Target, heme-binding protein: MKVISTGILLAGCLALPAMADGVLSSKNLSLELADKLASQTISACNAKGYQVSVTVLDRAGIPLVMKKMDNAGPHTVKASRMKAYTALSTKNPSENVMKSAQSNAAAENLRNIPGFLLLAGGVPVKVGTETIGAIGVGGAPGGHLDQQCATDALAASAAALKA

Starting minibinder: HIDVDAFLDGKGSDEEAAAYLREIIAAAKQGAPIDYVMSLLEEFLAVAEQYGYKIPPELVAEARRHLERLVEEYRRNQ

Computed backbone of the complex, before any changes:
Amino acid sequence: MKVISTGILLAGCLALPAMADGVLSSKNLSLELADKLASQTISACNAKGYQVSVTVLDRAGIPLVMKKMDNAGPHTVKASRMKAYTALSTKNPSENVMKSAQSNAAAENLRNIPGFLLLAGGVPVKVGTETIGAIGVGGAPGGHLDQQCATDALAASAAALKA
Amino acid sequence: HIDVDAFLDGKGSDEEAAAYLREIIAAAKQGAPIDYVMSLLEEFLAVAEQYGYKIPPELVAEARRHLERLVEEYRRNQ
């Protein structure tokens, strides 16, 4: 009868907490995936007859991609970035931030944060629970329609966003 | 003239915001595409509320009536 202590072989299966060295690791959105998301967002909006601008931000709020459709109004460029920044910073759709600021006294001052736009059309890009960037859209005849284009693009790229 | 970037950042004056709204309304009356005007008015009104721009109430009411008519027309064309 061969007796090998199974307890010794299993001791290494429990991950010990790594000693923190003060350096964080985080996921970030690549330029390649940002470009794909922007193009898919434009395609979703174009199929519905909307002319939009799309901005994709990395986790730090740096624009990776901005695409303006030929007939999107010039106002949509900066608005798309501000909606994306709102969603990135709060890790929530900018529509949710808008509604919270309207209905919750504790959230009213979110409207005062520089670079925020409290209007639907911004959504975070997530891998699991980690926000790695955001998409903002402007130019559809309603911010919820802008937002739908971005959520359709995220659904189309779901495999690339798996943890 | 109108500095749209300053307006979006909350750095415009009340007078500049009112002038911008008059330009948007004029574009609507001159036949600008319905969805373009709807997007622009929605953005304008959200930004104006967000930063508390003081715009003549009659002008805001005119803009909201324009937006309501455009929303109705857009829905009929769906």

All structures and changes in binding described here are computed predictions, not laboratory measurements.

## Trial 1: Y36R and Q50E

Binder Tyr36 rests against target Gly73 and His75, while binder Gln50 hydrogen-bonds to the backbone of target Arg111, Phe116 and Leu118. With Y36R and Q50E, predicted binding moves sharply downward. The variant cannot be placed reliably on the target. Glutamate lacks glutamine's hydrogen-bond donor, which may matter, but either substitution could be responsible.

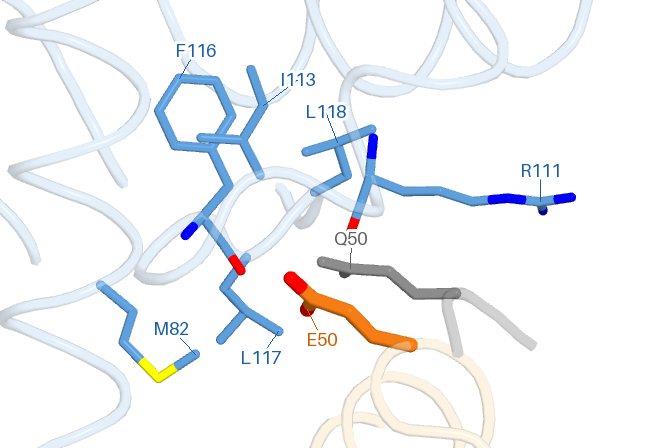
Q50E near target Arg111, Phe116 and Leu118, with the old side chain gray, the new one orange and target residues blue. Here and below, any dashes link polar atoms that lie close in one sampled model; the text counts only contacts that most of the models share.

## Trial 2: Y36H and E42R

Binder Tyr36 meets target Gly73 and His75; binder Glu42 contacts target Leu119 and Gly142 and hydrogen-bonds to the Gly143 backbone. Compared with the parent sequence, the best design so far, this pair is predicted to reduce affinity greatly. His36 only grazes the tyrosine's partners, and Arg42 bonds to the target's Pro141 backbone. The smaller ring may cover too little surface, though its effect is not isolated.

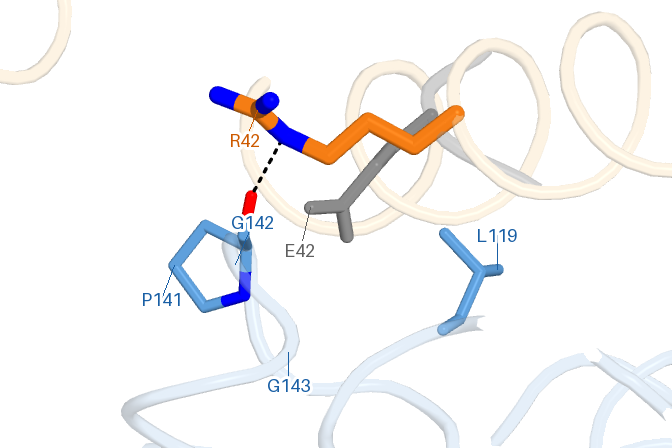
E42R beside target Leu119, Pro141, Gly142 and Gly143.

## Trial 3: L40F and E42S

Binder Leu40 lies against target His75, and binder Glu42 reaches target Leu119, Gly142 and Gly143. In the prediction, the variant looks like a much worse binder than the parent sequence. Phe40 still meets His75, but Ser42 has no stable partner. Binder Glu43 gains bonds to target His75 and Lys83 while nearing the like-charged target Asp146. Repulsion, crowding or lost contact could each contribute.

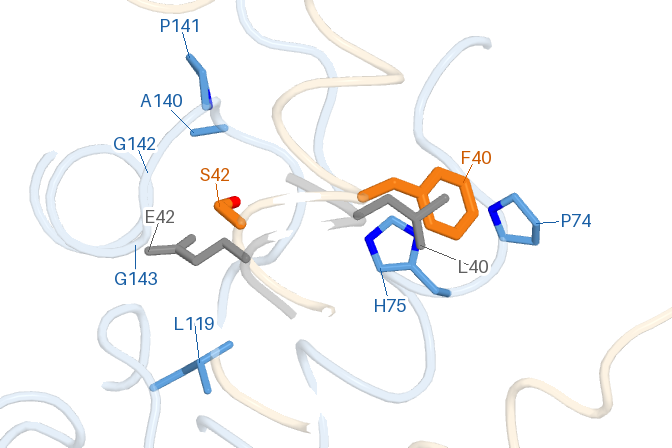
L40F and E42S with target His75, Leu119 and Pro141.

## Trial 4: H1S and Y74R

Binder His1 has no lasting target contact, and Tyr74, in helix 4, leans on target Pro141. Given H1S and Y74R, the variant is expected to surpass the parent sequence in binding, and both are carried forward. Ser1 stays uninvolved, Arg74 keeps the Pro141 contact, and binder Gln50 gains packing against target Leu118. That closer fit may help, but neither substitution can be credited alone.

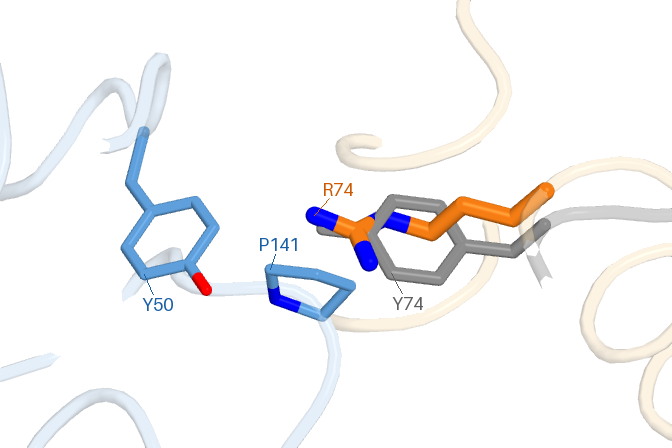
Y74R beside target Tyr50 and Pro141.

## Trial 5: E42Q and Y51G

Binder Glu42 contacts target Leu119, Gly142 and Gly143; binder Tyr51 brushes target Met82, Arg111 and Phe116. Predicted binding falls steeply with this pair. Gln42 only skims Leu119, Gly51 holds no contact, and the binder shifts, losing its Asp5 contacts with target Lys78 and its Gln50 packing against target Leu118. Glycine may destabilize helix 3, although E42Q could contribute.

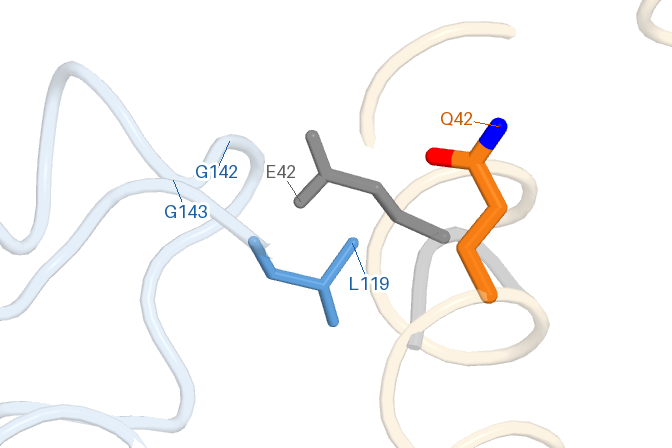
E42Q beside target Leu119, Gly142 and Gly143.

## Trial 6: E43F

Binder Glu43, in helix 3, sits against target His75. Relative to the parent sequence, E43F is predicted to reduce affinity. Phe43 additionally reaches target Ala79 and Leu117, but binder Asp5 loses target Lys78, and binder Glu42 approaches the negative target Asp146. The rigid ring probably gains its contacts at the expense of the fit elsewhere.

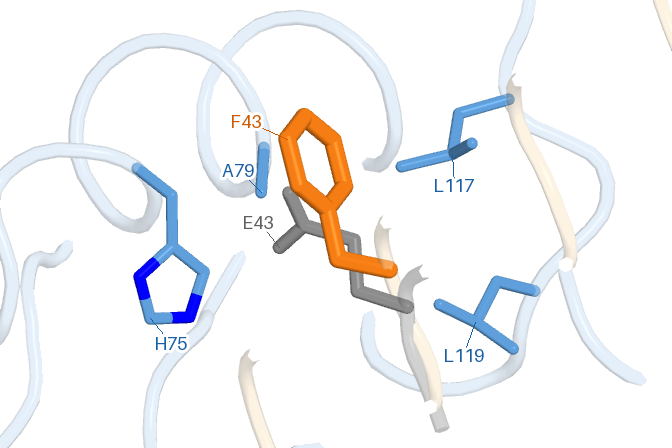
E43F among target His75, Ala79, Leu117 and Leu119.

## Trial 7: D9Q and D35L

Binder Asp9, in helix 1, forms a salt bridge with target Lys78, and binder Asp35, in helix 3, touches target Pro141. The modelled variant looks like a far weaker binder than the parent sequence. No dependable bound arrangement emerges. Neutral glutamine cannot keep the salt bridge, a plausible cost that cannot be separated from that of D35L.

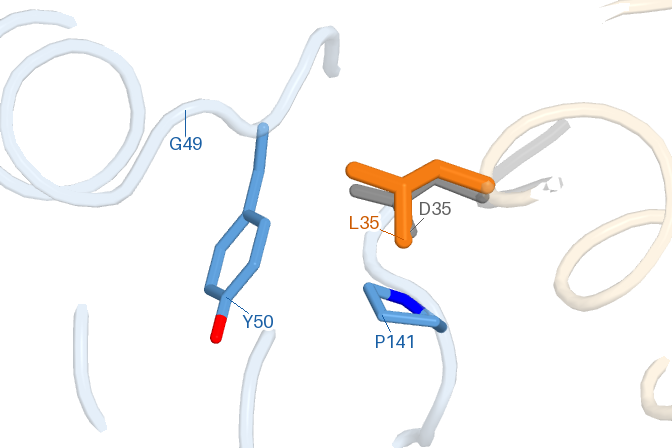
D35L near target Gly49, Tyr50 and Pro141.

## Trial 8: Y20L

Binder Tyr20, in helix 2, makes only glancing contact with target His75. Given Y20L, the variant is expected to fall far short of the parent sequence in binding. Leu20 has no persistent target contact, and binder Gln50 loses its packing against target Leu118. These small changes do not explain the drop; the tyrosine may support the binder's own fold.

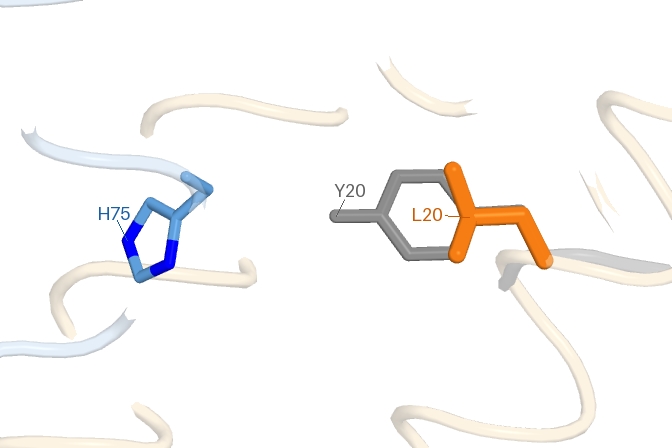
Y20L near target His75.

## Trial 9: E43M

This substitution replaces binder Glu43, which lies against target His75. The predicted direction for binding is upward, and E43M joins the parent sequence. Met43 keeps the same partner, so the gain probably comes from chemistry: methionine removes a charge from a largely nonpolar patch and can flex where phenylalanine cannot.

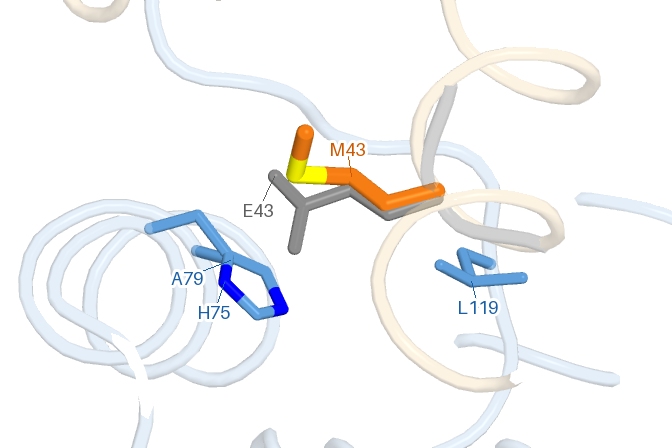
E43M beside target His75, Ala79 and Leu119.

## Trial 10: S39I and L40S

Binder Ser39 hydrogen-bonds to target His75 and touches target Gly139; binder Leu40 also meets His75. Together, the substitutions are predicted to cut affinity far below that of the parent sequence. The binder's placement becomes uncertain. Isoleucine replaces a hydroxyl with bulk, and serine removes hydrophobic surface, so either could disrupt the fit around His75.

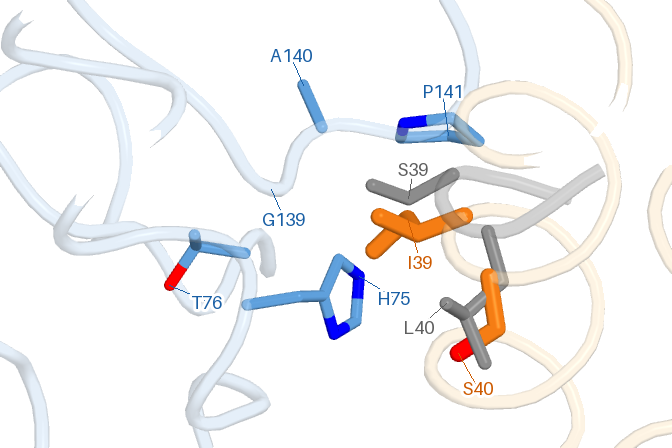
S39I and L40S near target His75, Thr76 and Gly139.

## Trial 11: V4I and E42R

Binder Val4, in helix 1, just reaches target His75, while binder Glu42 contacts target Leu119, Gly142 and Gly143. As modelled, the variant looks like neither a better nor a worse binder, and the parent sequence stays. Ile4 settles against His75, Arg42 bonds to the target's Pro141 backbone, and binder Asp5 loses its backbone hydrogen bond to target Lys78. Arg42 appears tolerable here, which points toward Y36H in trial 2, although Ile4 or the newer parent sequence may compensate.

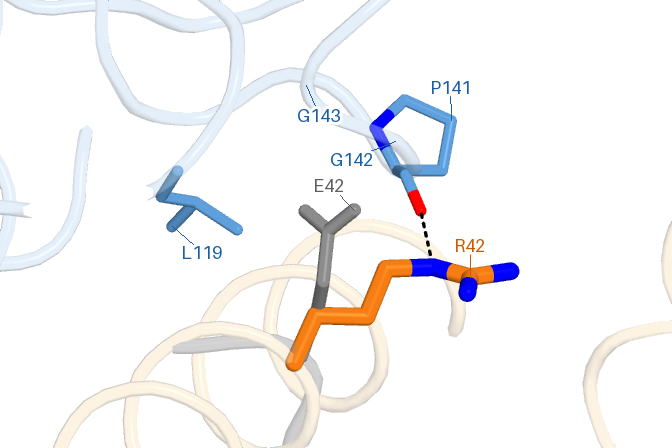
E42R with target Leu119, Pro141, Gly142 and Gly143.

## Trial 12: M43E and E49Q

Binder Met43 rests on target His75, and binder Glu49 lightly touches target Gln102 and Arg111. With both replaced, binding is expected to fall short of the parent sequence. Glu43 still meets His75, while Gln49 has no steady partner. Restoring the charge reverses trial 9 and probably explains the decline, though E49Q may contribute.

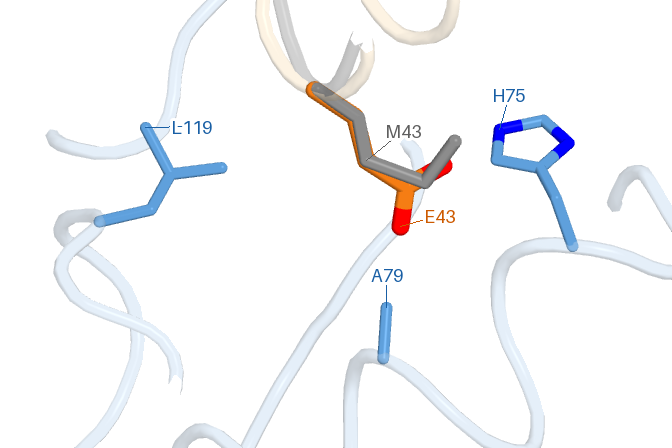
M43E beside target His75, Ala79 and Leu119.

## Trial 13: E42I and Y51E

Binder Glu42 engages target Leu119, Gly142 and Gly143, and binder Tyr51 grazes target Met82, Arg111 and Phe116. Predicted binding shows no clear movement, and neither substitution is kept. Ile42 brushes target Leu119, Pro141 and Gly142; Glu51 finds no lasting partner. The binder's Asp5 hydrogen bond and Gln50 packing against target Leu118 disappear. Neither replaced side chain seems essential here, consistent with glycine being the difficulty in trial 5.

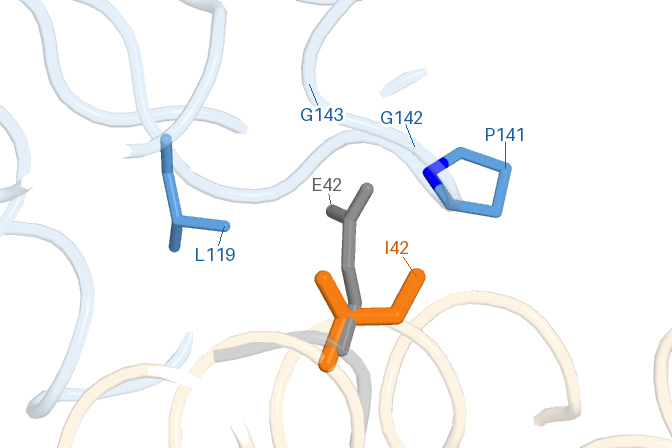
E42I near target Leu119, Pro141 and Gly142.

## Trial 14: A46Q

Binder Ala46, in helix 3, touches target Leu119. A46Q is predicted to roughly preserve affinity, and the parent sequence is retained. Gln46 lies against target Leu118 and Leu119 and hydrogen-bonds to the Leu118 backbone. These gains may be offset because the binder loses its Asp5 hydrogen bond and its Gln50 packing against Leu118.

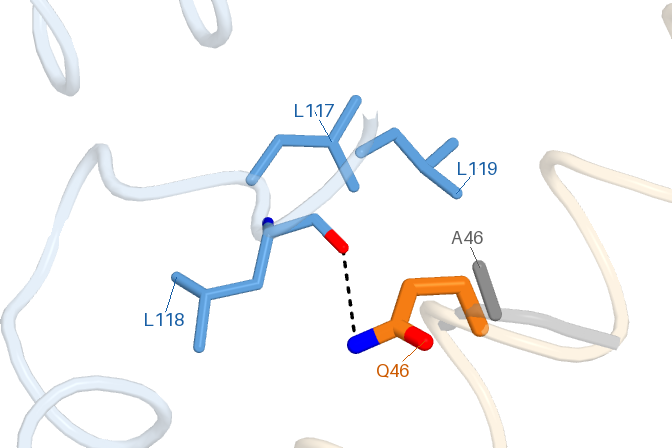
A46Q beside target Leu117, Leu118 and Leu119.

## Trial 15: L8S

Binder Leu8, in helix 1, nestles against target Lys78 and Met82. The L8S variant looks, by prediction, like a much poorer binder than the parent sequence. Ser8 keeps only Lys78, binder Asp5 loses that lysine, and binder Gln50 loses its hydrogen bond to target Leu118. New contacts, including a salt bridge from binder Glu49 to target Arg111, do not compensate. Leucine's hydrophobic bulk probably anchors helix 1.

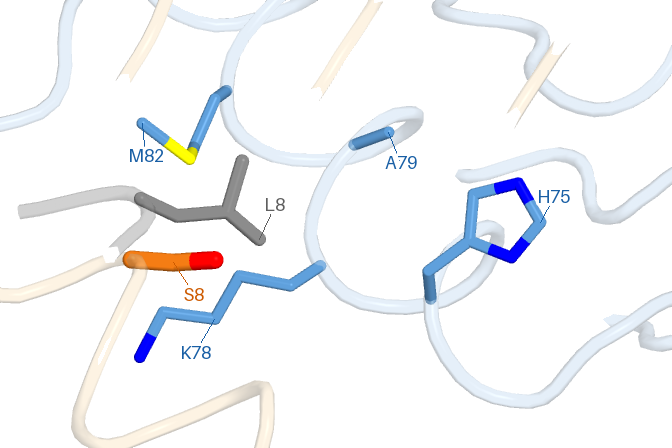
L8S among target His75, Lys78, Ala79 and Met82.

## Final design and target preferences

The best design comes from trial 9. It carries H1S, E43M and Y74R and is predicted to bind far better than the start, with a confidently modelled interface.

Final sequence: SIDVDAFLDGKGSDEEAAAYLREIIAAAKQGAPIDYVMSLLEMFLAVAEQYGYKIPPELVAEARRHLERLVEERRRNQ

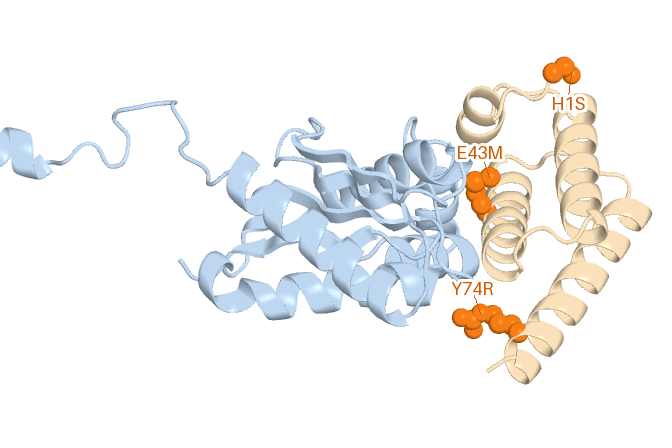
The final complex, with the target pale blue, the binder pale orange and side chains that differ from the start as orange spheres.

The predictions favor a binder that surrounds target His75 with a large aromatic at position 36, a small hydrogen-bonding residue at 39 and hydrophobic side chains at 40 and 43. They also favor Gln50 against the target backbone, Asp9 paired with target Lys78, and Asp35 and Arg74 beside target Pro141. Most of these preferences are inferred from paired substitutions. Single substitutions support Leu8 against target Met82, Tyr20 in helix 2, and flexible, uncharged Met43 over glutamate or phenylalanine.

Binder positions 42, 46 and 51 tolerate some change without predicted gain. The predictions argue against shrinking Leu8 or Tyr20 and, less directly, against glycine in helix 3 or extra contacts that unsettle the existing fit.